# Side-chain replacements in a minibinder against a FeoA-like protein

The target is a bacterial ferrous iron transporter FeoA-like domain-containing protein: MMMPLTMANEGEANVIKRIGGKEEVRLFLEKLGFVVGGTVTVVSTNDGNMIVNVKDSRVAIGKDMANKIMV

The starting design is an 80-residue minibinder: SMSAEEEDSKLYKKVIAEPNKYPELKKEAVRFVKEAAKDEEDRRKLKELVKLFKFGAPFYTGDVRENLQELLDELQEILD

This is the structural model for those sequences.
Amino acid sequence: MMMPLTMANEGEANVIKRIGGKEEVRLFLEKLGFVVGGTVTVVSTNDGNMIVNVKDSRVAIGKDMANKIMV
Amino acid sequence: SMSAEEEDSKLYKKVIAEPNKYPELKKEAVRFVKEAAKDEEDRRKLKELVKLFKFGAPFYTGDVRENLQELLDELQEILD
């Protein structure tokens, strides 16, 4: 069972199972460090942006982008 | 291991993550790209990286979006 990253609990590590979206979206997310099999932890959520920890780095992504990351 | 593309992408990620340090990070990124762009292959890869982050920038808001768009426009001019 998969859920979008926007539904994940803060502080809990999740494994990325799928990255959706078109090629440019997937390439951008890969450049930020999001890969299938990788770990992501939501640090905080604000109105339009999420701060997550991925590959030992803090990354900001918008909610629409986060919805493409299935955990 | 650390290509010019990887170095530059790390700077863009810092610009996104640390908007309070943008003036310093902008100077660092501009300096890096000017030097790295002297190599023709690195220049080509940096153009591709700037294009990808220009695609991503509108998905941010506020100072993060403005800073990133300003930086990428300036870097595009250096690379063109």

The site includes a target helix bearing hydrophobic V25, L27, F28 and L32 alongside charged E24 and K31. It extends over target strand residues, including N49 and R58 to I61, a loop at D47 and G48, and another helix carrying D64 and M65.

All structures and effects described here are a structural model's predictions, plausible but untested.

## 1. T61S

Binder loop residue T61 only grazes target N49. What happens when it loses its methyl group?

Result: The predicted effect is neutral, and the starting design stays. S61 makes a backbone hydrogen bond to target N49, apparently with little benefit.

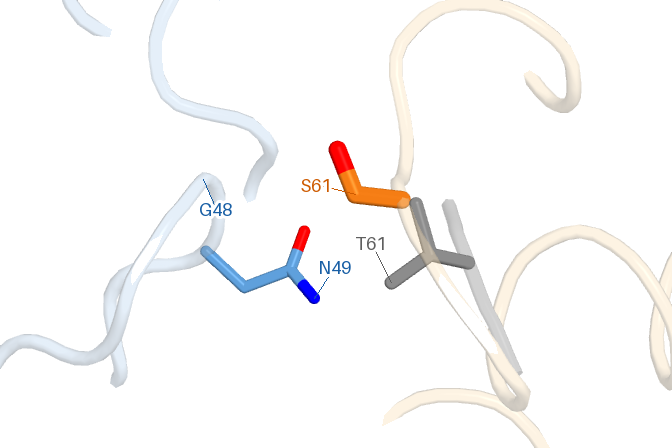
T61S near target G48 and N49, with the old side chain gray, the new one orange and target residues blue. Each close-up shows one of several predicted models, with close polar atoms joined by dashes; only those that persist from model to model count as bonds in the text.

## 2. E5W

E5, in the binder's first helix, forms a salt bridge with target K31. How does tryptophan compare?

Result: It has a negative predicted effect. W5 hardly reaches target K31, and the lost charge pairing probably outweighs new hydrogen bonds between binder T61 and target N49.

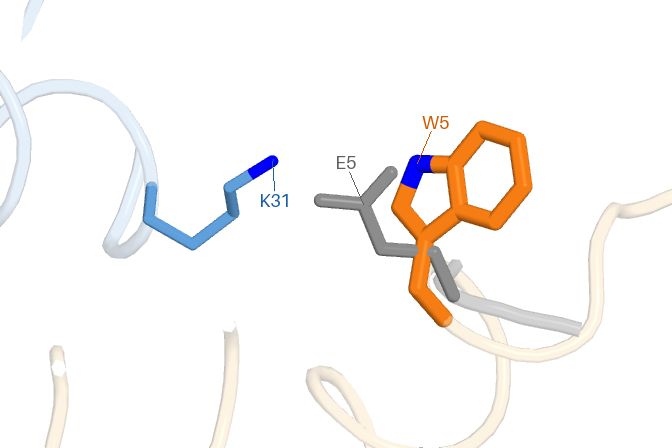
E5W beside target K31.

## 3. S9T

One turn along, binder S9 rests against target K31. Does an added methyl group matter?

Result: The predicted effect is positive, and S9T is carried forward. T9 keeps the contact, while binder K13 shifts its hydrogen bond from the backbone of target K31 to that of L32. The helix may sit more snugly.

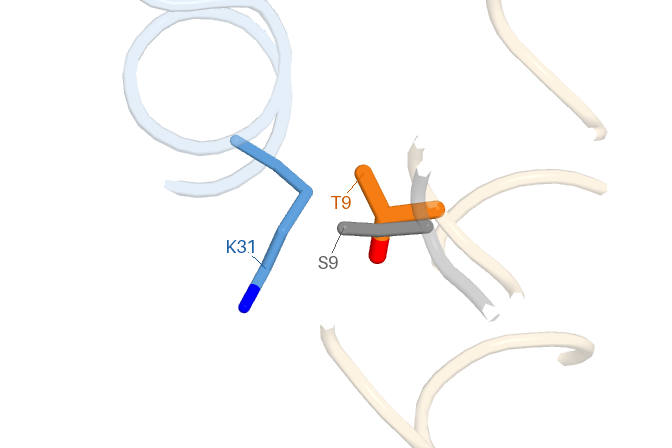
S9T beside target K31.

## 4. T61S

With T9 in place, binder T61 hydrogen-bonds to the backbone of target D47. What does serine do in this setting?

Result: The prediction is essentially unchanged, so T61 stays. S61 merely brushes target G48 and N49, suggesting that the lost bond is worth little.

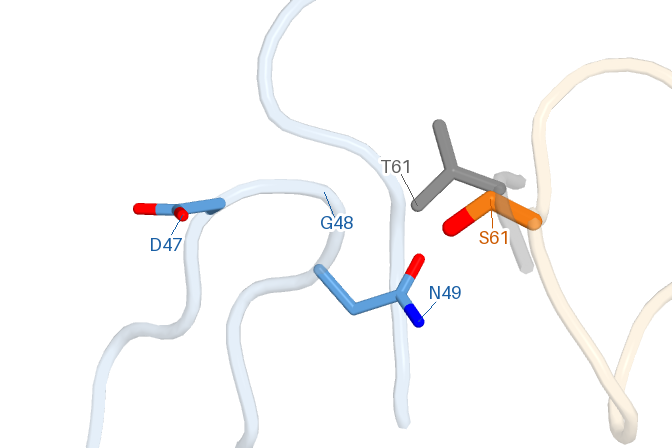
T61S with target D47, G48 and N49.

## 5. T9N/L52E/F55R

Binder T9 touches target K31. In the binder's third helix, L52 lies against target L27, F28 and K31, and F55 against target E24 and V25. How do three more polar side chains fare?

Result: The predicted effect is strongly negative. E52 forms a salt bridge with target K31 but leaves L27 and F28, N9 makes scant contact, and R55 has no lasting partner. Lost hydrophobic packing is a likely cause, though no replacement can be singled out.

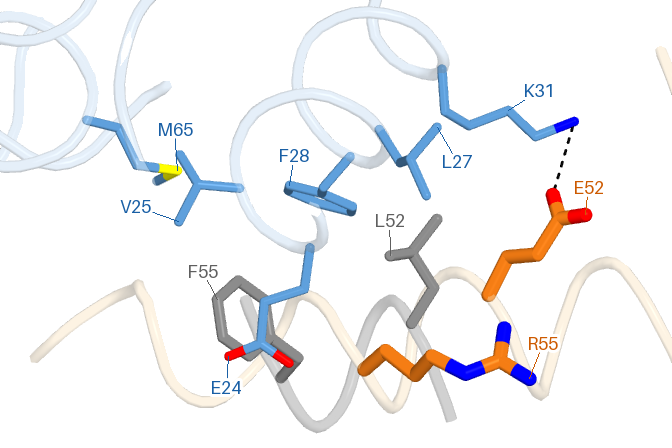
L52E/F55R with target E24, V25, L27, F28, K31 and M65.

## 6. D8L/T61S

D8, in the binder's first helix, has no stable target contact, while T61 bonds to the backbone of target D47. What follows from replacing both?

Result: A large positive predicted effect makes this the best design so far. S61 forms a backbone hydrogen bond to target N49, and binder Y12 gains target F28 and L32, although binder E5 loses its salt bridge. Since T61S alone is neutral, D8L probably drives the gain. L8 also stays off the target, so it may act indirectly, perhaps by stabilizing its helix.

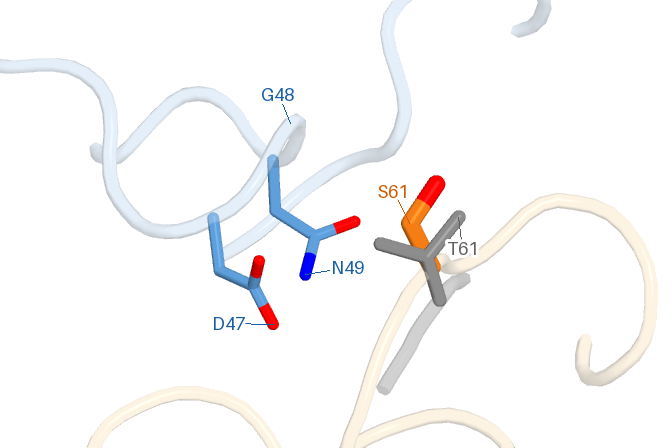
T61S among target D47, G48 and N49.

## 7. V64I

V64, in the binder's fourth helix, lightly touches target N49. What does the larger isoleucine do?

Result: The effect is predicted to be negative. I64 touches target N49 just as lightly, so the contacts offer no explanation.

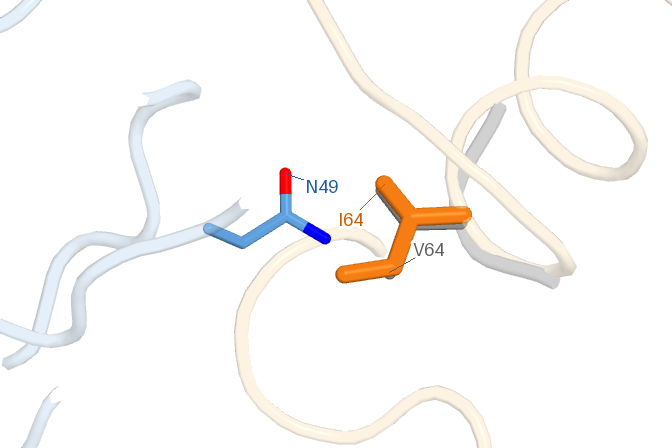
V64I near target N49.

## 8. I16W/F55K/S61A

Binder I16 contacts target A60, binder F55 covers target E24 and V25, and binder S61 has its backbone bond to target N49. What comes of changing all three?

Result: The predicted effect is strongly negative. The mutant cannot be placed reliably on the target, leaving its contacts unknown. Bulky W16 might crowd the target strand, but the replacements are not tested separately.

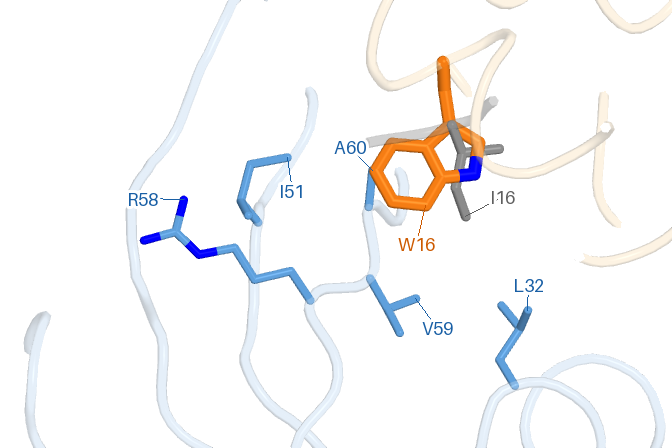
I16W with target L32, I51, R58, V59 and A60.

## 9. K13W/L52Y

Binder K13 now meets target L32 and V59, and binder L52 meets target L27 and F28. How do aromatic rings fare in their place?

Result: Together they have a large negative predicted effect, and no trustworthy binding arrangement emerges. One or both rings may be too bulky to fit against the target helix.

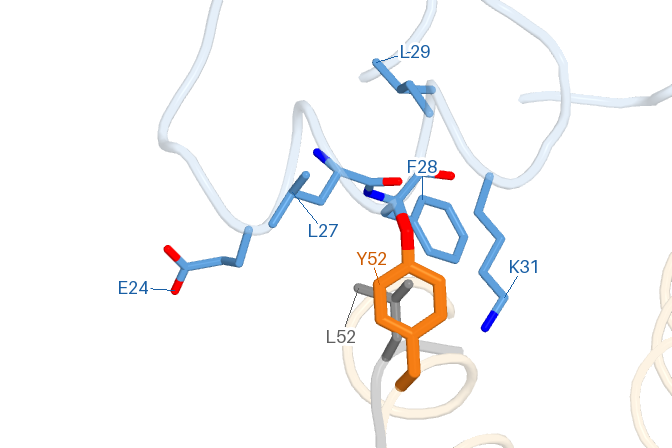
L52Y with target E24, L27, F28, L29 and K31.

## 10. L49F/F59V/Y60R

Binder L49 touches target K31, and binder F59 touches target M65. Binder loop residue Y60 nestles against target F28, A60 and I61 and hydrogen-bonds to the A60 backbone. What does this combination do?

Result: The predicted effect is sharply negative, with the binder's position left uncertain. Putting a charge into Y60's largely hydrophobic surroundings is a plausible cause, though the other replacements may contribute.

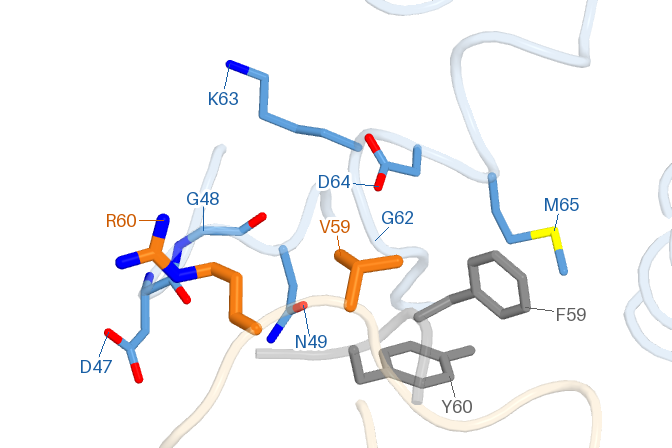
F59V/Y60R laid onto the earlier design's pose, near target D47 to N49 and G62 to M65.

## 11. Y12L

Y12, in the binder's first helix, leans on target F28 and L32. How does leucine compare?

Result: Its predicted effect is strongly negative. L12 keeps no regular target contact, and binder K13 loses target V59. Leucine's shorter, branched side chain may suit this gap poorly.

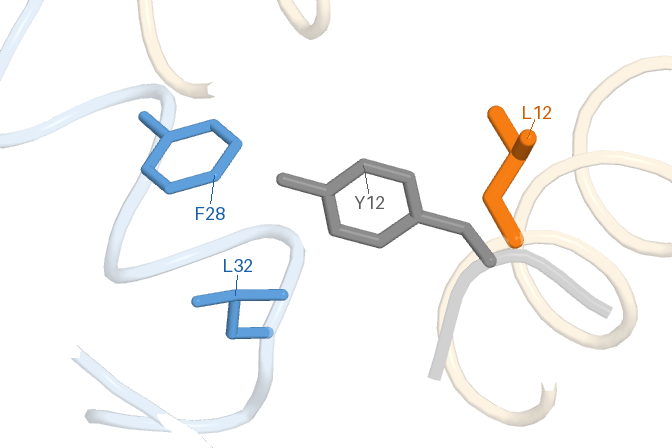
Y12L beside target F28 and L32.

## 12. F55K/G56F

Binder F55 covers target E24 and V25, while its neighbor G56 scarcely reaches target F28. What if the ring moves one position along and lysine takes its place?

Result: The net predicted effect is neutral, and the pair is not kept. K55 forms a salt bridge with target E24, and F56 contacts target E24, V25, F28 and M65. Losses elsewhere, including binder Y60's contact with target F28, may cancel these gains.

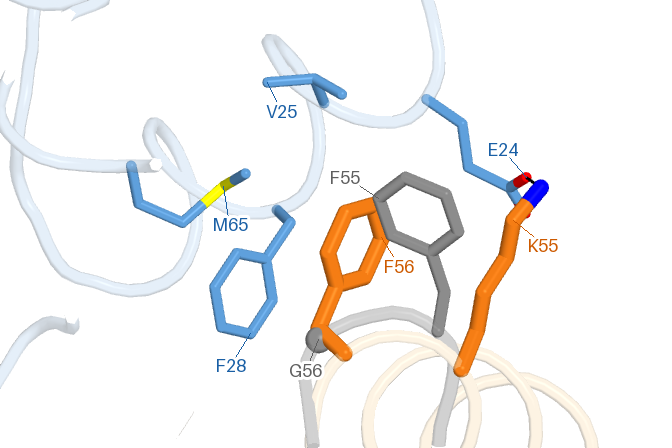
F55K/G56F with target E24, V25, F28 and M65.

## 13. Y12M/I16A/F59R

Binder Y12 touches target F28 and L32, binder I16 target A60, and binder F59 target M65. What is the effect of replacing them together?

Result: The predicted effect is positive, and all three are carried forward. M12 has no persistent target contact, A16 skims target A60, and R59 retains target M65. Binder E5 regains its salt bridge with target K31, and binder F53 regains target L32. These recoveries may offset the loss of Y12, but no single replacement can take the credit.

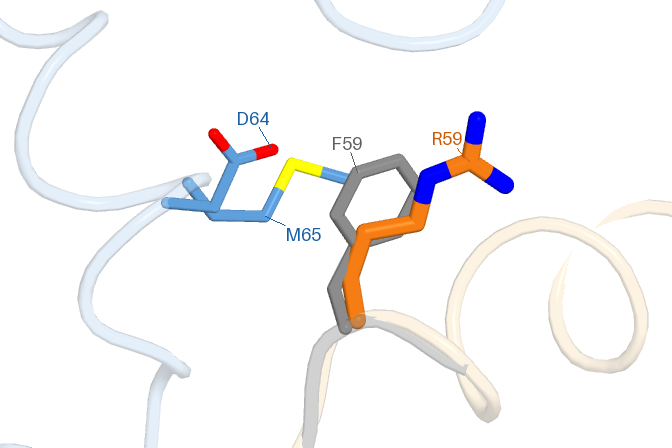
F59R beside target D64 and M65.

## 14. L52Y/V64S

Binder L52 sits against target L27, F28 and K31, and binder V64 grazes target N49. How does this pair fare?

Result: The prediction is negative. Y52 loses target F28, S64 remains peripheral, and binder E5 and T9 lose their interactions with target K31. The larger ring may nudge the first helix away, although V64S could share the cost.

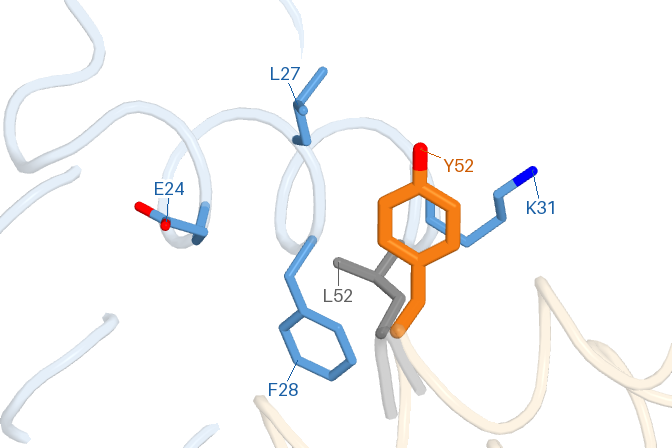
L52Y with target E24, L27, F28 and K31.

## 15. G56W

Binder G56 makes only faint contact with target F28 and M65. What happens when tryptophan occupies this space?

Result: A large negative effect is predicted. W56 reaches target E24, V25 and F28, but binder F55 loses target E24 and V25, and binder L52 loses target L27. The ring seems to displace existing packing.

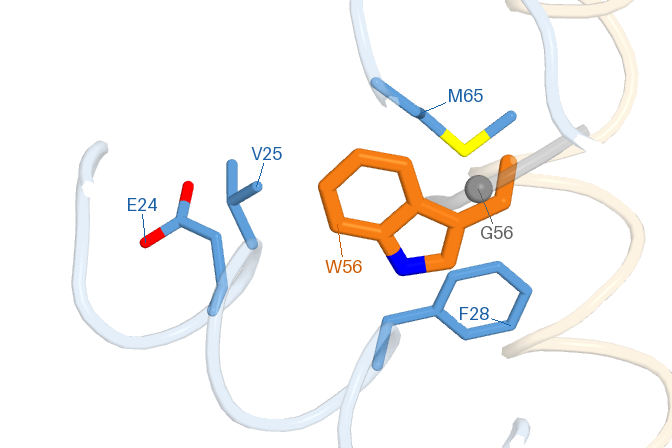
G56W with target E24, V25, F28 and M65.

## 16. F55S/R59P/Y60M

Binder F55 contacts target E24, V25 and M65, and binder R59 also meets M65. Binder Y60 touches target F28, N49, A60 and I61 and bonds to the A60 backbone. What do these replacements bring?

Result: The predicted effect is strongly negative, and the model finds no dependable placement. Two rings and a hydrogen-bonding group at position 60 disappear, while proline may distort the helix end. Any of these could contribute.

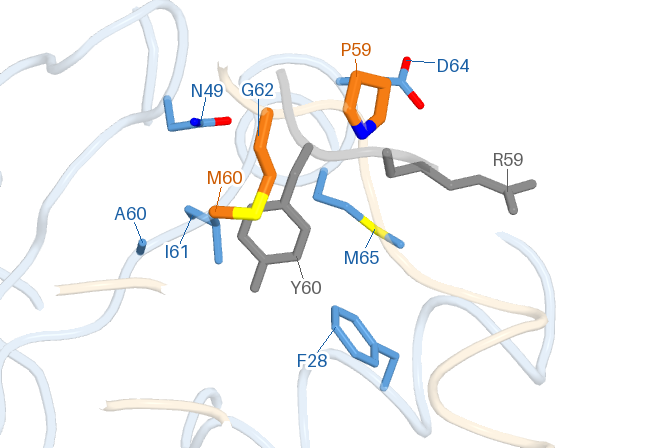
R59P/Y60M laid onto the earlier design's pose, near target residues including F28, N49, A60, I61 and M65.

## 17. L52F

Binder L52 touches target L27, F28 and K31. How does phenylalanine, also hydrophobic, compare?

Result: The predicted effect is negative. F52 keeps those partners, but binder E5 and L49 lose their interactions with target K31, and binder F53 loses target L32. The extra bulk probably disturbs its neighbors.

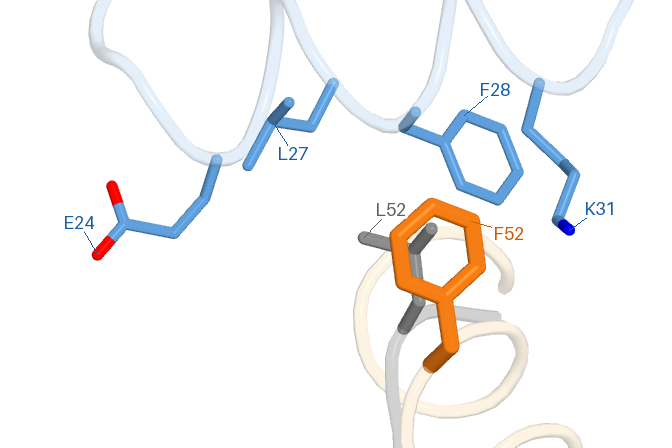
L52F with target E24, L27, F28 and K31.

## 18. F55E/R59M

Binder F55 spans target E24, V25 and M65, while binder R59 touches only target M65. What do glutamate and methionine do here?

Result: Their joint predicted effect is negative. M59 reaches target V25, D64, M65 and K68, but E55 keeps only target E24. Losing the ring and bringing like charges together may outweigh methionine's wider contact.

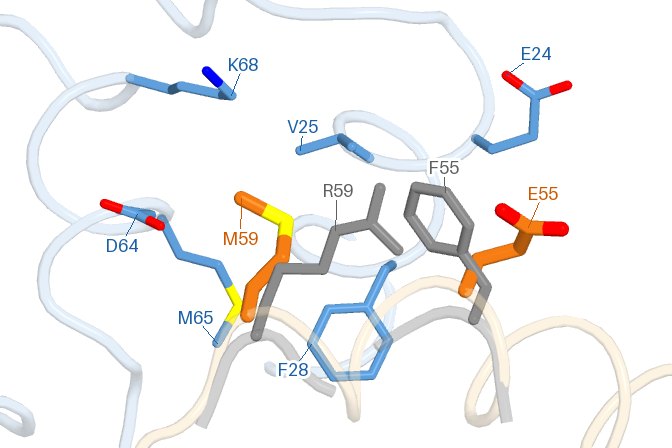
F55E/R59M with target E24, V25, F28, D64, M65 and K68.

## The best design and what the target wants

Mutant 13 is the best overall, with a large positive predicted effect relative to the start. It carries D8L/S9T/Y12M/I16A/F59R/T61S.

Its sequence is: SMSAEEELTKLMKKVAAEPNKYPELKKEAVRFVKEAAKDEEDRRKLKELVKLFKFGAPRYSGDVRENLQELLDELQEILD

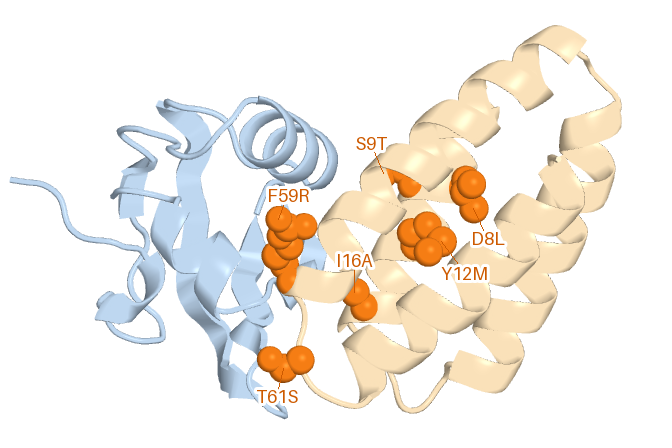
The final complex, with the target pale blue, the binder pale orange and side chains that differ from the start as orange spheres.

The predictions favor hydrophobic cover for the target helix around F28, supplied by binder L52, F53 and F55. Leucine is preferred to a ring at position 52. Binder Y60 links that patch to the target strand through ring packing and a hydrogen bond, although it is only ever replaced alongside other residues. Target K31 is best met by acidic binder E5, with binder T9 and L49 lying along it.

Elsewhere on the binder, the predictions favor leucine over aspartate at position 8 and valine over isoleucine at 64. They accept serine or threonine at 61, and methionine at 12 together with alanine at 16 and arginine at 59. They disfavor tryptophan at 5 or 56, leucine alone at 12, and combinations that put polar residues at 52 or 55 without restoring the hydrophobic cover.